A binder for the VWFD domain of rabbit zonadhesin faced a mixed chemical problem. The site combined strands rich in small and polar residues, a loop bearing hydrophobic side chains, and scattered charges of both signs. A partner had to cover the nonpolar surface without stripping water from polar groups that it could not pair.

Target sequence: GVCQVTGDSRYLSFDGSSHPLQGACTYVLAKVCHPNMDLPFFKVSASNEKSSAGGTNAVSLHQVYIEFSGSLVTLQKGNLVLINGTRVALPATSQIRGLNISSSRTHTIVSFWIGAQIKFDGNHVLKITIPAAYYEKVCGICGNYNGEPEDELMMPSDELAASDLEFVKSWKDNNIDPNCQ

Starting binder sequence: SSFEEEARRRLLAILRKRRFKNKRAFVNFFRPDDDDDDDAVAEFNRRARALKVAAFDEWARSQ

The predicted pose of the binder on its target:
Amino acid sequence: GVCQVTGDSRYLSFDGSSHPLQGACTYVLAKVCHPNMDLPFFKVSASNEKSSAGGTNAVSLHQVYIEFSGSLVTLQKGNLVLINGTRVALPATSQIRGLNISSSRTHTIVSFWIGAQIKFDGNHVLKITIPAAYYEKVCGICGNYNGEPEDELMMPSDELAASDLEFVKSWKDNNIDPNCQ
Amino acid sequence: SSFEEEARRRLLAILRKRRFKNKRAFVNFFRPDDDDDDDAVAEFNRRARALKVAAFDEWARSQ
Repeated sequence: GVCQVTGDSRYLSFDGSSHPLQGACTYVLAKVCHPNMDLPFFKVSASNEKSSAGGTNAVSLHQVYIEFSGSLVTLQKGNLVLINGTRVALPATSQIRGLNISSSRTHTIVSFWIGAQIKFDGNHVLKITIPAAYYEKVCGICGNYNGEPEDELMMPSDELAASDLEFVKSWKDNNIDPNCQ
Repeated sequence: SSFEEEARRRLLAILRKRRFKNKRAFVNFFRPDDDDDDDAVAEFNRRARALKVAAFDEWARSQ
């Protein structure tokens, strides 16, 4: 499954639908919501910033936050990387078991032992790739990865949002960004 | 590497807990549906597949 924040203030969900990127806070893009067996937990969140290229309320991706194995990886503009708040040089191959962080040309690539990968262009384009093992196991703004577009706007409450704005607000990451409104 | 050793450990743990029809079913359970042309992505996908094949073969020898 692939979820992609594209450079035109839009994202493509795991189920292939295109939606506008919205909200100026930090939001959960994808996390494990239905853990089973030995599939590792992860959470990917992103903060957005106001975009000068769009109209009123247009936003672009700003920073990426990845929780894995009790650690937090932060991907910043210019391909700067923090692990638990401390800047690290790339490649970072031993700080978090089962997770490698590397560079390829102008991208930062986070690779997980299960086969998941996160690719960030150092600016505002992001790609989240997860293996089929996570089918129906994830939730967030990227959707629930169930192949059905009718429930794309499922909120954490298990209710369908009445609007894109209600949907985005419901996925605000209050742990990363507790005071943003 | 610590990445490859962690992958082996965790993949073997999955094989001990869950039955797969065959090696192809196990490998495909973890396959990303991603057609990215990036050489680094392609190399990672090849390495990831090789780790799954190796874990399955090791598990099968222990049966």

The 63-residue binder began with its first helix against the target's Trp113, its second beside Ala133, an acidic loop near Lys119 and Lys127, and its third helix on the strands around Ser111. All structures and outcomes were computed rather than measured, with each change in binding reflecting a model's assessment of the predicted interface.

## Step 1: Positions 29 and 45

With Phe29→Tyr and Asn45→Phe, binding to the target rose in the model. In helix 2, Tyr29 kept the old ring's packing and backbone hydrogen bond with the target's Ala133. In helix 3, Asn45 had made no steady contact, whereas Phe45 lay against the target's Gln117 and Thr129, and the binder's Val41 and Phe44 also gained contacts. The added packing was a plausible cause, although neither mutation was tested alone. Both were carried forward into the running best.

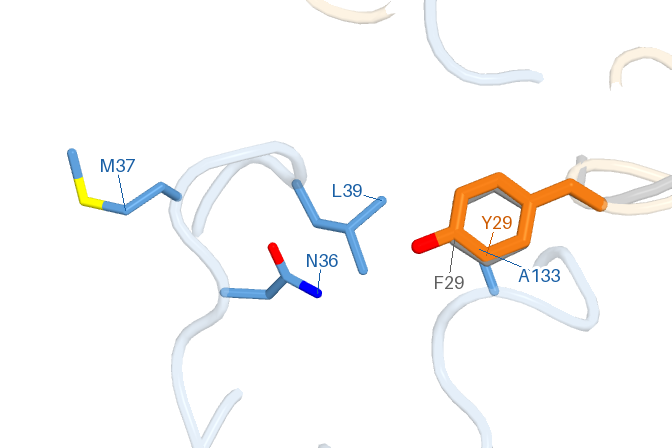
Phe29→Tyr near the target's Met37, Leu39 and Ala133, with the old side chain gray, the new one orange and target residues blue. These views use one predicted model apiece and draw its polar contacts as dashes; the description keeps to bonds found in a majority of the models.

## Step 2: Positions 3 and 6

Given Phe3→Leu and Glu6→Pro, the variant was expected to roughly equal the running best in binding. In helix 1, Phe3 had spanned the target's Gly98 to Asn100 and Ser111 to Trp113; leucine reached only Gly98 and Trp113. Pro6 grazed the target's Arg97, against which glutamate had packed. The binder shifted, bringing its Ala7 onto the target's Trp113 and its Arg10 to the backbone of Met37, which may have offset the losses. Neither mutation was kept.

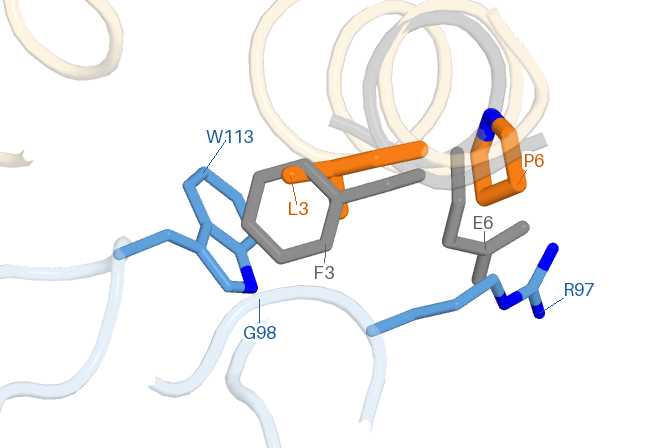
Phe3→Leu and Glu6→Pro by the target's Arg97, Gly98 and Trp113, with the old binder laid onto the new pose.

## Step 3: Positions 44 and 45

Applied to this binder, Phe44→Tyr and Phe45→Ser were predicted to be highly detrimental to binding. Phe44 had covered the target's Ser111 and Gly115 to Gln117, but Tyr44 rested on Asn100 and Ser111. Ser45 left the target's Thr129 and scarcely reached Gln117. Helix 3 thus lost much of its cover on these strands, probably a costly loss, and the pair was dropped.

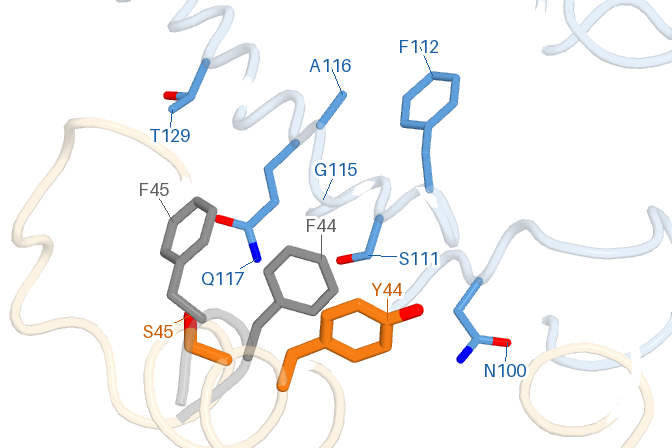
Phe44→Tyr and Phe45→Ser among the target's Asn100, Ser111, Gln117 and Thr129.

## Step 4: Positions 29 and 48

The sequence containing Tyr29→Leu and Ala48→Glu was modelled as binding much more loosely and was set aside. Leu29 lost both the packing and the backbone hydrogen bond with the target's Ala133. Ala48 had just brushed the target's Gly115, while in a shifted pose Glu48 met Pro131 and hydrogen-bonded to the backbone of Ala132. A ring at position 29 may have helped seat helix 2, though the added charge could also have displaced the binder.

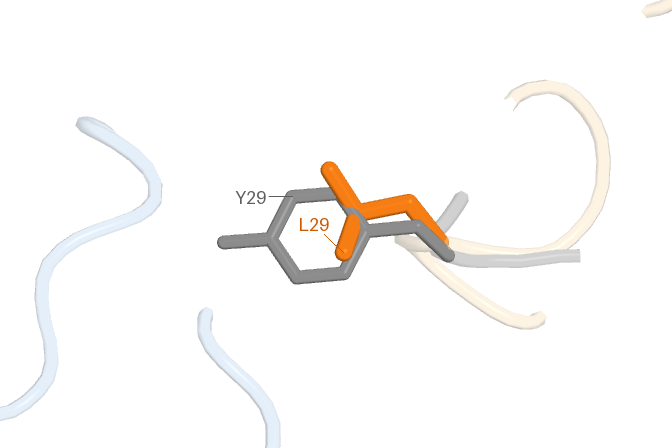
Tyr29→Leu, with the old binder laid onto the new pose and no target residue near enough to draw.

## Step 5: Positions 17 and 33

Relative to the running best, Lys17→Ser and Asp33→Met made the predicted interaction far weaker. Lys17 in helix 1 had lain against the target's Met37, and Asp33 in the loop had skimmed Gly1 and Val2. The variant could not be placed reliably and was discarded. Those modest contacts did not explain so large a change.

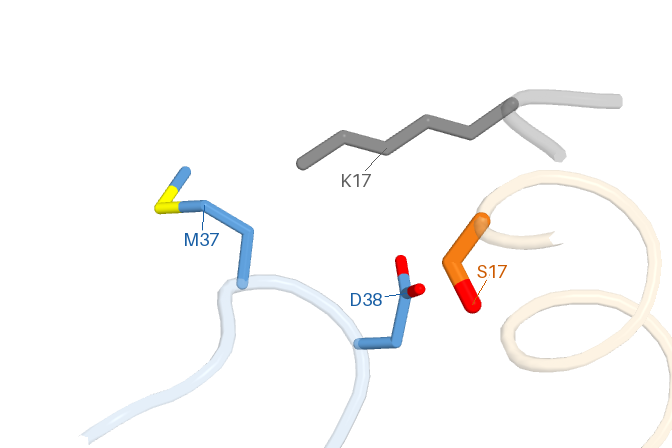
Lys17→Ser near the target's Met37 and Asp38, with the variant laid onto the earlier design's pose.

## Step 6: Positions 3 and 11

With Phe3→Asn and Leu11→Met, modelled binding dropped steeply. Both original side chains had touched the target's Trp113, and no trustworthy arrangement emerged without them. Since leucine had been tolerated at position 3, the polar amide of asparagine was a reasonable suspect, but the more flexible Met11 could have contributed. The running best stood.

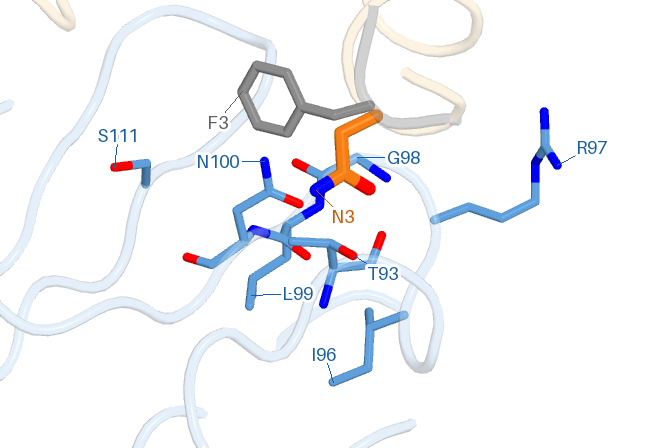
Phe3→Asn near the target's Arg97 to Asn100 and Ser111, with the variant laid onto the earlier design's pose.

## Step 7: Positions 14 and 44

Given Ile14→His and Phe44→Leu, the variant was expected to fall far short of the running best in binding, and was not kept. Ile14 in helix 1 had packed against the target's Asp38 and Trp113. Histidine brought polarity to that spot, while leucine removed the flat face that Phe44 had laid on the strands. Either might have mattered, as the model found no dependable placement.

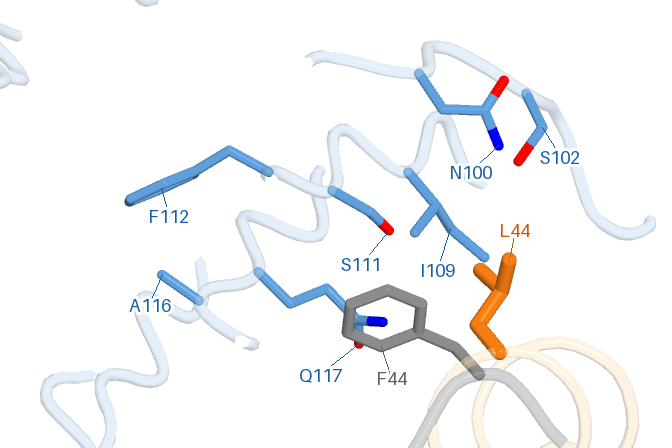
Phe44→Leu beside the target's Ser111, Phe112, Ala116 and Gln117.

## Step 8: Positions 18 and 30

Arg18→Ala and Phe30→Ala were predicted to be detrimental to binding and were not retained. The loop residue Arg18 gave up only a glancing contact with the target's Asp38. In helix 2, Ala30 still met the target's Ile114 and also reached Pro131, but the binder moved and its Phe3 left the target's Leu99 and Asn100. A methyl group presumably buried less of Ile114 than the ring had.

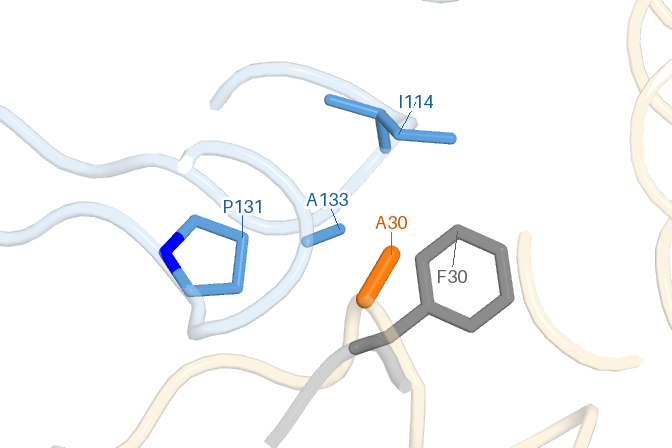
Phe30→Ala beside the target's Ile114, Pro131 and Ala133.

## Step 9: Positions 10 and 44

The sequence containing Arg10→Leu and Phe44→Asn bound much more loosely in the prediction. In helix 1, Leu10 packed on the target's Trp113 as arginine had. Asn44 hydrogen-bonded to the target's Ser111 and Gln117 but left Gly115 and Ala116. Such bonds largely replace bonds to water, so they probably repaid little of the ring's lost burial. The pair was dropped.

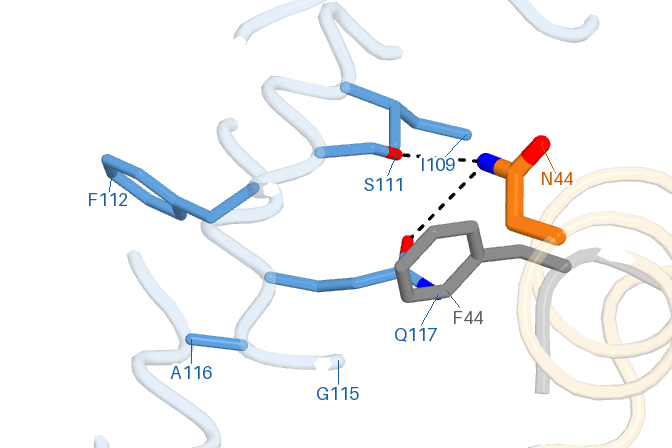
Phe44→Asn by the target's Ser111, Gly115, Ala116 and Gln117.

## Step 10: Positions 6 and 44

Relative to the running best, Glu6→Gln and Phe44→Met made the computed interaction far weaker, leaving no credible pose. Glutamine removed a negative charge beside the target's Arg97, but proline had done so earlier without a net penalty. Suspicion therefore fell more on methionine, which was hydrophobic but lacked the rigid face that had covered the target's Ser111 and Gly115. Neither mutation was kept.

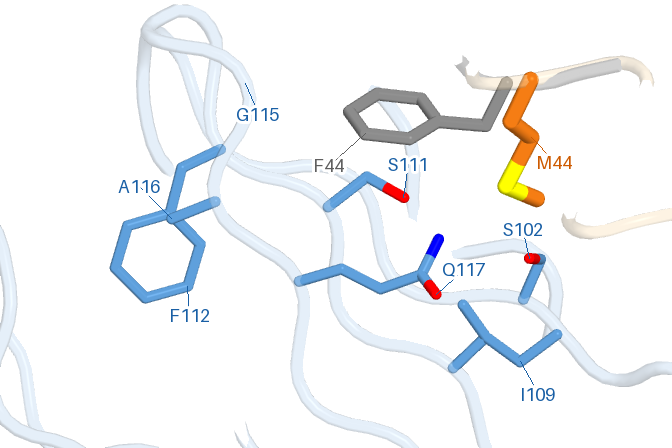
Phe44→Met near the target's Ser111, Phe112, Gly115 and Gln117.

## Step 11: Positions 14 and 33

With Ile14→Val and Asp33→Glu, predicted binding rose. Val14 withdrew from the target's Trp113 and only grazed Asp38 and Leu39. Glu33, longer by a methylene group, turned a marginal contact into a hydrogen bond with the backbone of the target's Gly1 and packing on Thr129.

The whole binder also resettled. Its Ala7 met the target's Trp113, its Arg10 bonded to the backbone of Met37 to Leu39, and its Phe44 took over the patch around Leu99 and Asn100 that its Phe3 vacated. Less bulk at one position and more reach at the other may together have favored this fit. Both mutations entered the running best.

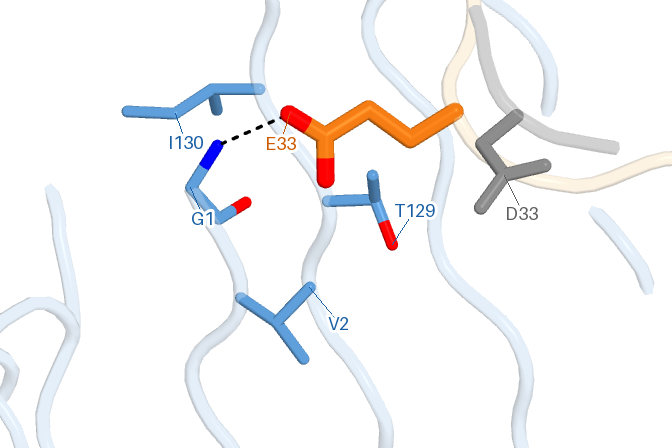
Asp33→Glu by the target's Gly1, Val2 and Thr129, with the old binder laid onto the new pose.

## Step 12: Positions 3 and 52

Given Phe3→Glu and Lys52→Trp, the variant was expected to fall short of the running best in binding. Glu3 formed a salt bridge with the target's Arg97 but abandoned Gly98 and Trp113. In helix 3, Trp52 preserved lysine's hydrogen bond to the target's Trp113 backbone and added packing on Trp113 and Ile114, while the binder's Phe30 lost Ile114. The gains apparently did not replace what the two phenylalanines had supplied, and the pair was discarded.

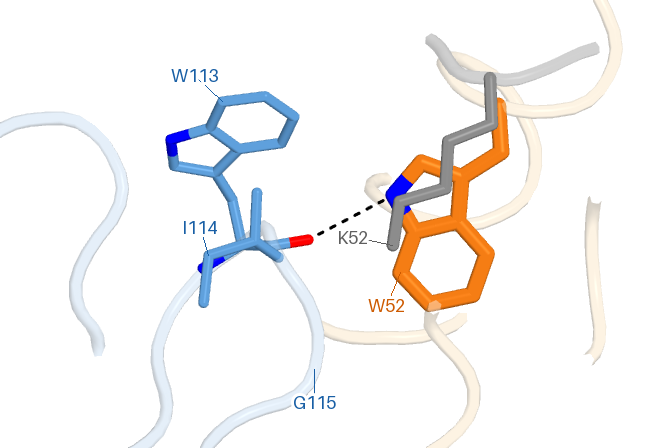
Lys52→Trp beside the target's Trp113, Ile114 and Gly115.

## Step 13: Positions 3 and 17

Phe3→Trp and Lys17→Ser were predicted to be detrimental to binding and were set aside. Trp3 touched the same target residues as phenylalanine: Arg97, Gly98 and Trp113. Ser17, short and uncharged, lost the salt bridge that lysine made in this pose with the target's Asp38. That was the more evident explanation, although a cost from the larger ring could not be excluded.

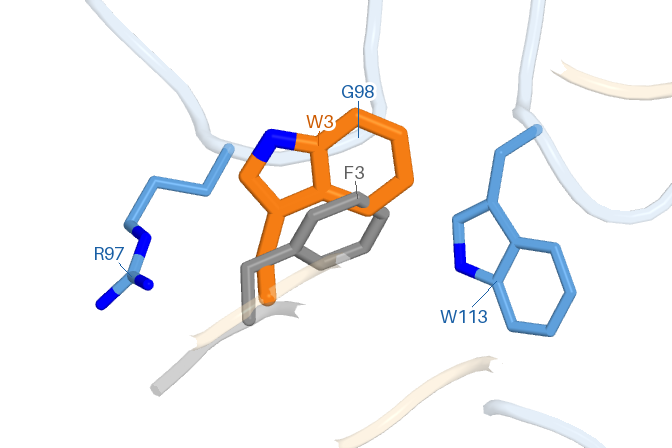
Phe3→Trp against the target's Arg97, Gly98 and Trp113.

## Step 14: Positions 3 and 44

The sequence containing Phe3→Trp and Phe44→His was computed to bind far more loosely. His44 left the patch around the target's Leu99 and Phe112 and hydrogen-bonded to the backbone of Trp113, Gly115 and Ala116. Trp3 moved into part of the vacated area, and the shifted binder lost Arg10's bonds to the target's Asp38 and Leu39. A polar ring seemed a poor substitute at position 44. The running best was unchanged.

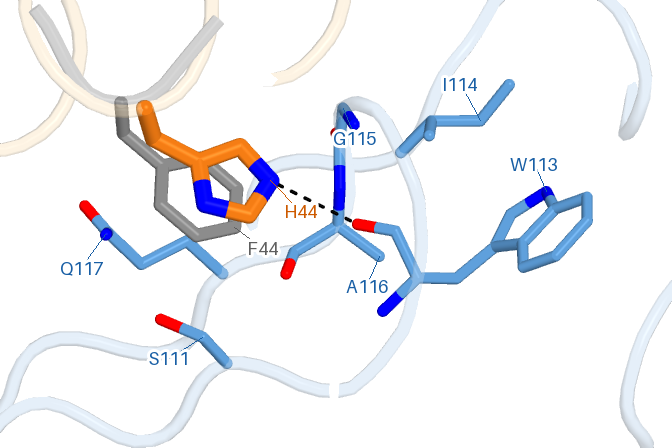
Phe44→His near the target's Trp113 to Gln117, with the old binder laid onto the new pose.

## Step 15: Positions 33 and 38

Relative to the running best, Glu33→Asp and Asp38→Glu in the binder's loop made the predicted interaction much weaker. Asp33 still bonded to the target's Gly1 but no longer reached Thr129. Glu38 traded a hydrogen bond with the target's Ser102 for one with Ser104 and paired with Lys119, which lost its salt bridge to the binder's Asp34. Charge was conserved, so side-chain length probably mattered. Both mutations were dropped.

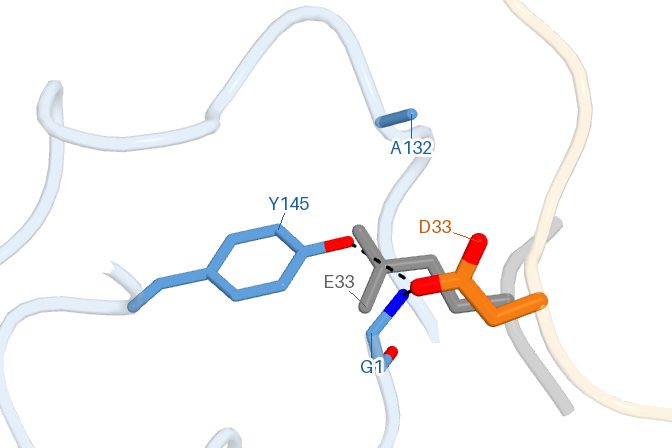
Glu33→Asp near the target's Gly1, Ala132 and Tyr145, with the old binder laid onto the new pose.

## Step 16: Positions 30 and 52

With Phe30→Trp and Lys52→Glu, binding fell sharply in the model. Trp30 kept the target's Ile114 but lost Ala133. Glu52 made no lasting contact, plausibly because a carboxylate could not donate the hydrogen bond that lysine had given the target's Trp113 backbone. The pose shifted, loosening the binder's Arg10 as well, and the pair was not kept.

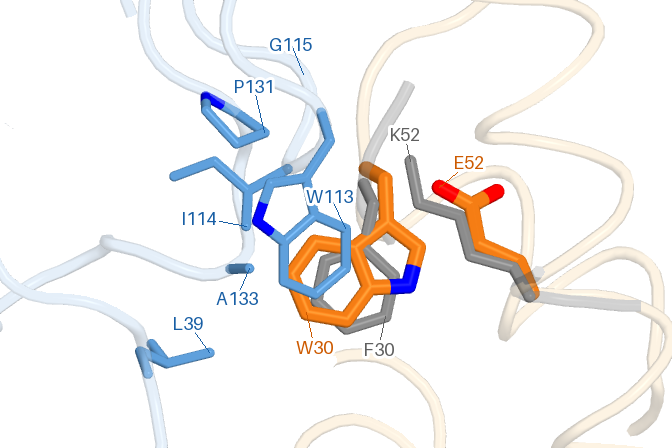
Phe30→Trp and Lys52→Glu around the target's Trp113, Ile114 and Ala133.

## Step 17: Positions 10 and 17

Given Arg10→Tyr and Lys17→Ser, the variant was expected to bind less well than the running best, and was discarded. Tyr10 packed more widely, reaching the target's Trp113 and Ile114, but of arginine's backbone bonds to Met37, Asp38 and Leu39 it retained only the one to Asp38. Ser17 again forfeited the salt bridge. Extra packing apparently did not make up for removing two cations near an acidic residue.

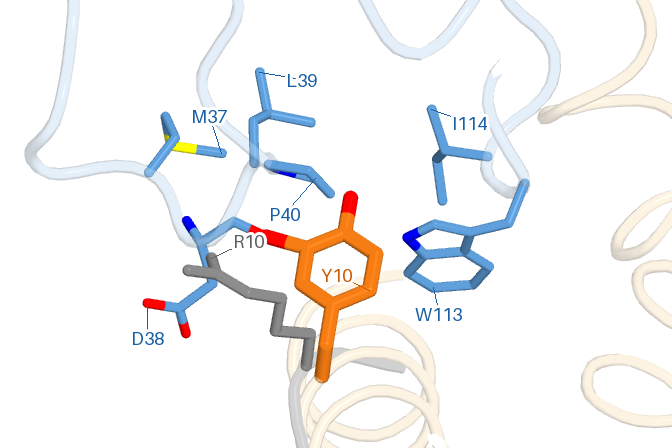
Arg10→Tyr between the target's Met37 to Pro40 and Trp113.

## Step 18: Positions 33 and 38

Applied to the binder's loop, Glu33→Asp and Asp38→Ile were predicted to be strongly detrimental to binding. Asp33 bonded to the target's Gly1 and Tyr145 but lost Thr129. Ile38 could not hydrogen-bond to the target's Ser102 and only skimmed Ser104 and Lys119, and the binder's Asp34 again lost Lys119. Because both variants with this shortening also altered position 38, the cost could not be apportioned. Neither mutation was retained.

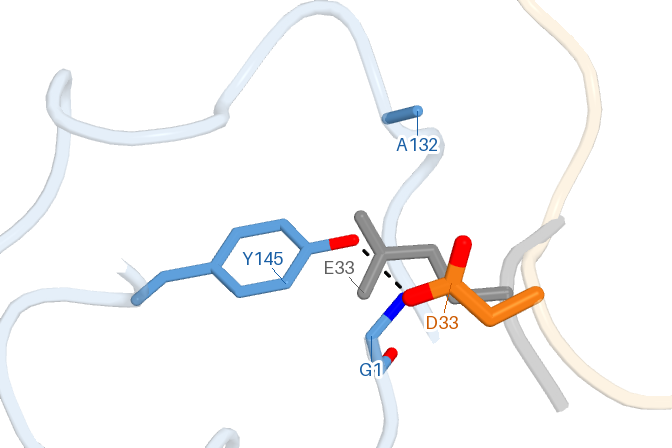
Glu33→Asp beside the target's Gly1, Ala132 and Tyr145, with the old binder laid onto the new pose.

## What the predictions favored

The best design overall came from step 11 and carried Ile14→Val, Phe29→Tyr, Asp33→Glu and Asn45→Phe. Its interface was modelled with confidence, and it was predicted to bind far better than the starting design.

Final binder sequence: SSFEEEARRRLLAVLRKRRFKNKRAFVNYFRPEDDDDDDAVAEFFRRARALKVAAFDEWARSQ

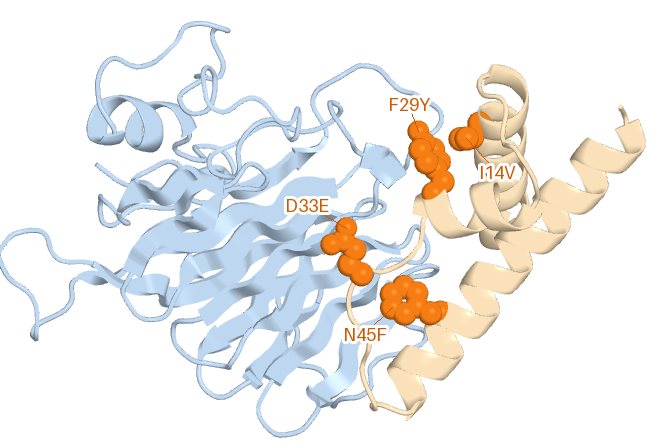
The whole final complex, with the target pale blue, the binder pale orange and the side chains that differ from the start as orange spheres.

The predictions favored a hydrophobic center with a precisely spaced polar rim, though the paired mutations left each individual preference an inference. Phenylalanine at binder position 44 had the strongest support: it covered the target's Gly98 to Asn100 and Ser111 to Trp113, and every variant replacing it fared far worse. The binder's Phe45 extended that cover, while its Phe3, Ala7, Leu11 and Ala48 surrounded the target's Trp113. Its Tyr29 and Phe30 supplied rings for the target's Ala133 and Ile114.

At the rim, the predictions favored cations at binder positions 10 and 17 for the target's Asp38 loop, and a hydrogen-bond donor at 52 for the Trp113 backbone. The binder's own loop was best served by glutamate at 33, paired with the small Val14 in helix 1, and by aspartates at 34, 36 and 38 facing the target's Lys119, Lys127, Ser102 and Ser104. They argued against polar side chains at binder positions 3, 44 and 45, aliphatic substitutes for Phe44, resizing Phe30, and assuming that two acids of different length were interchangeable.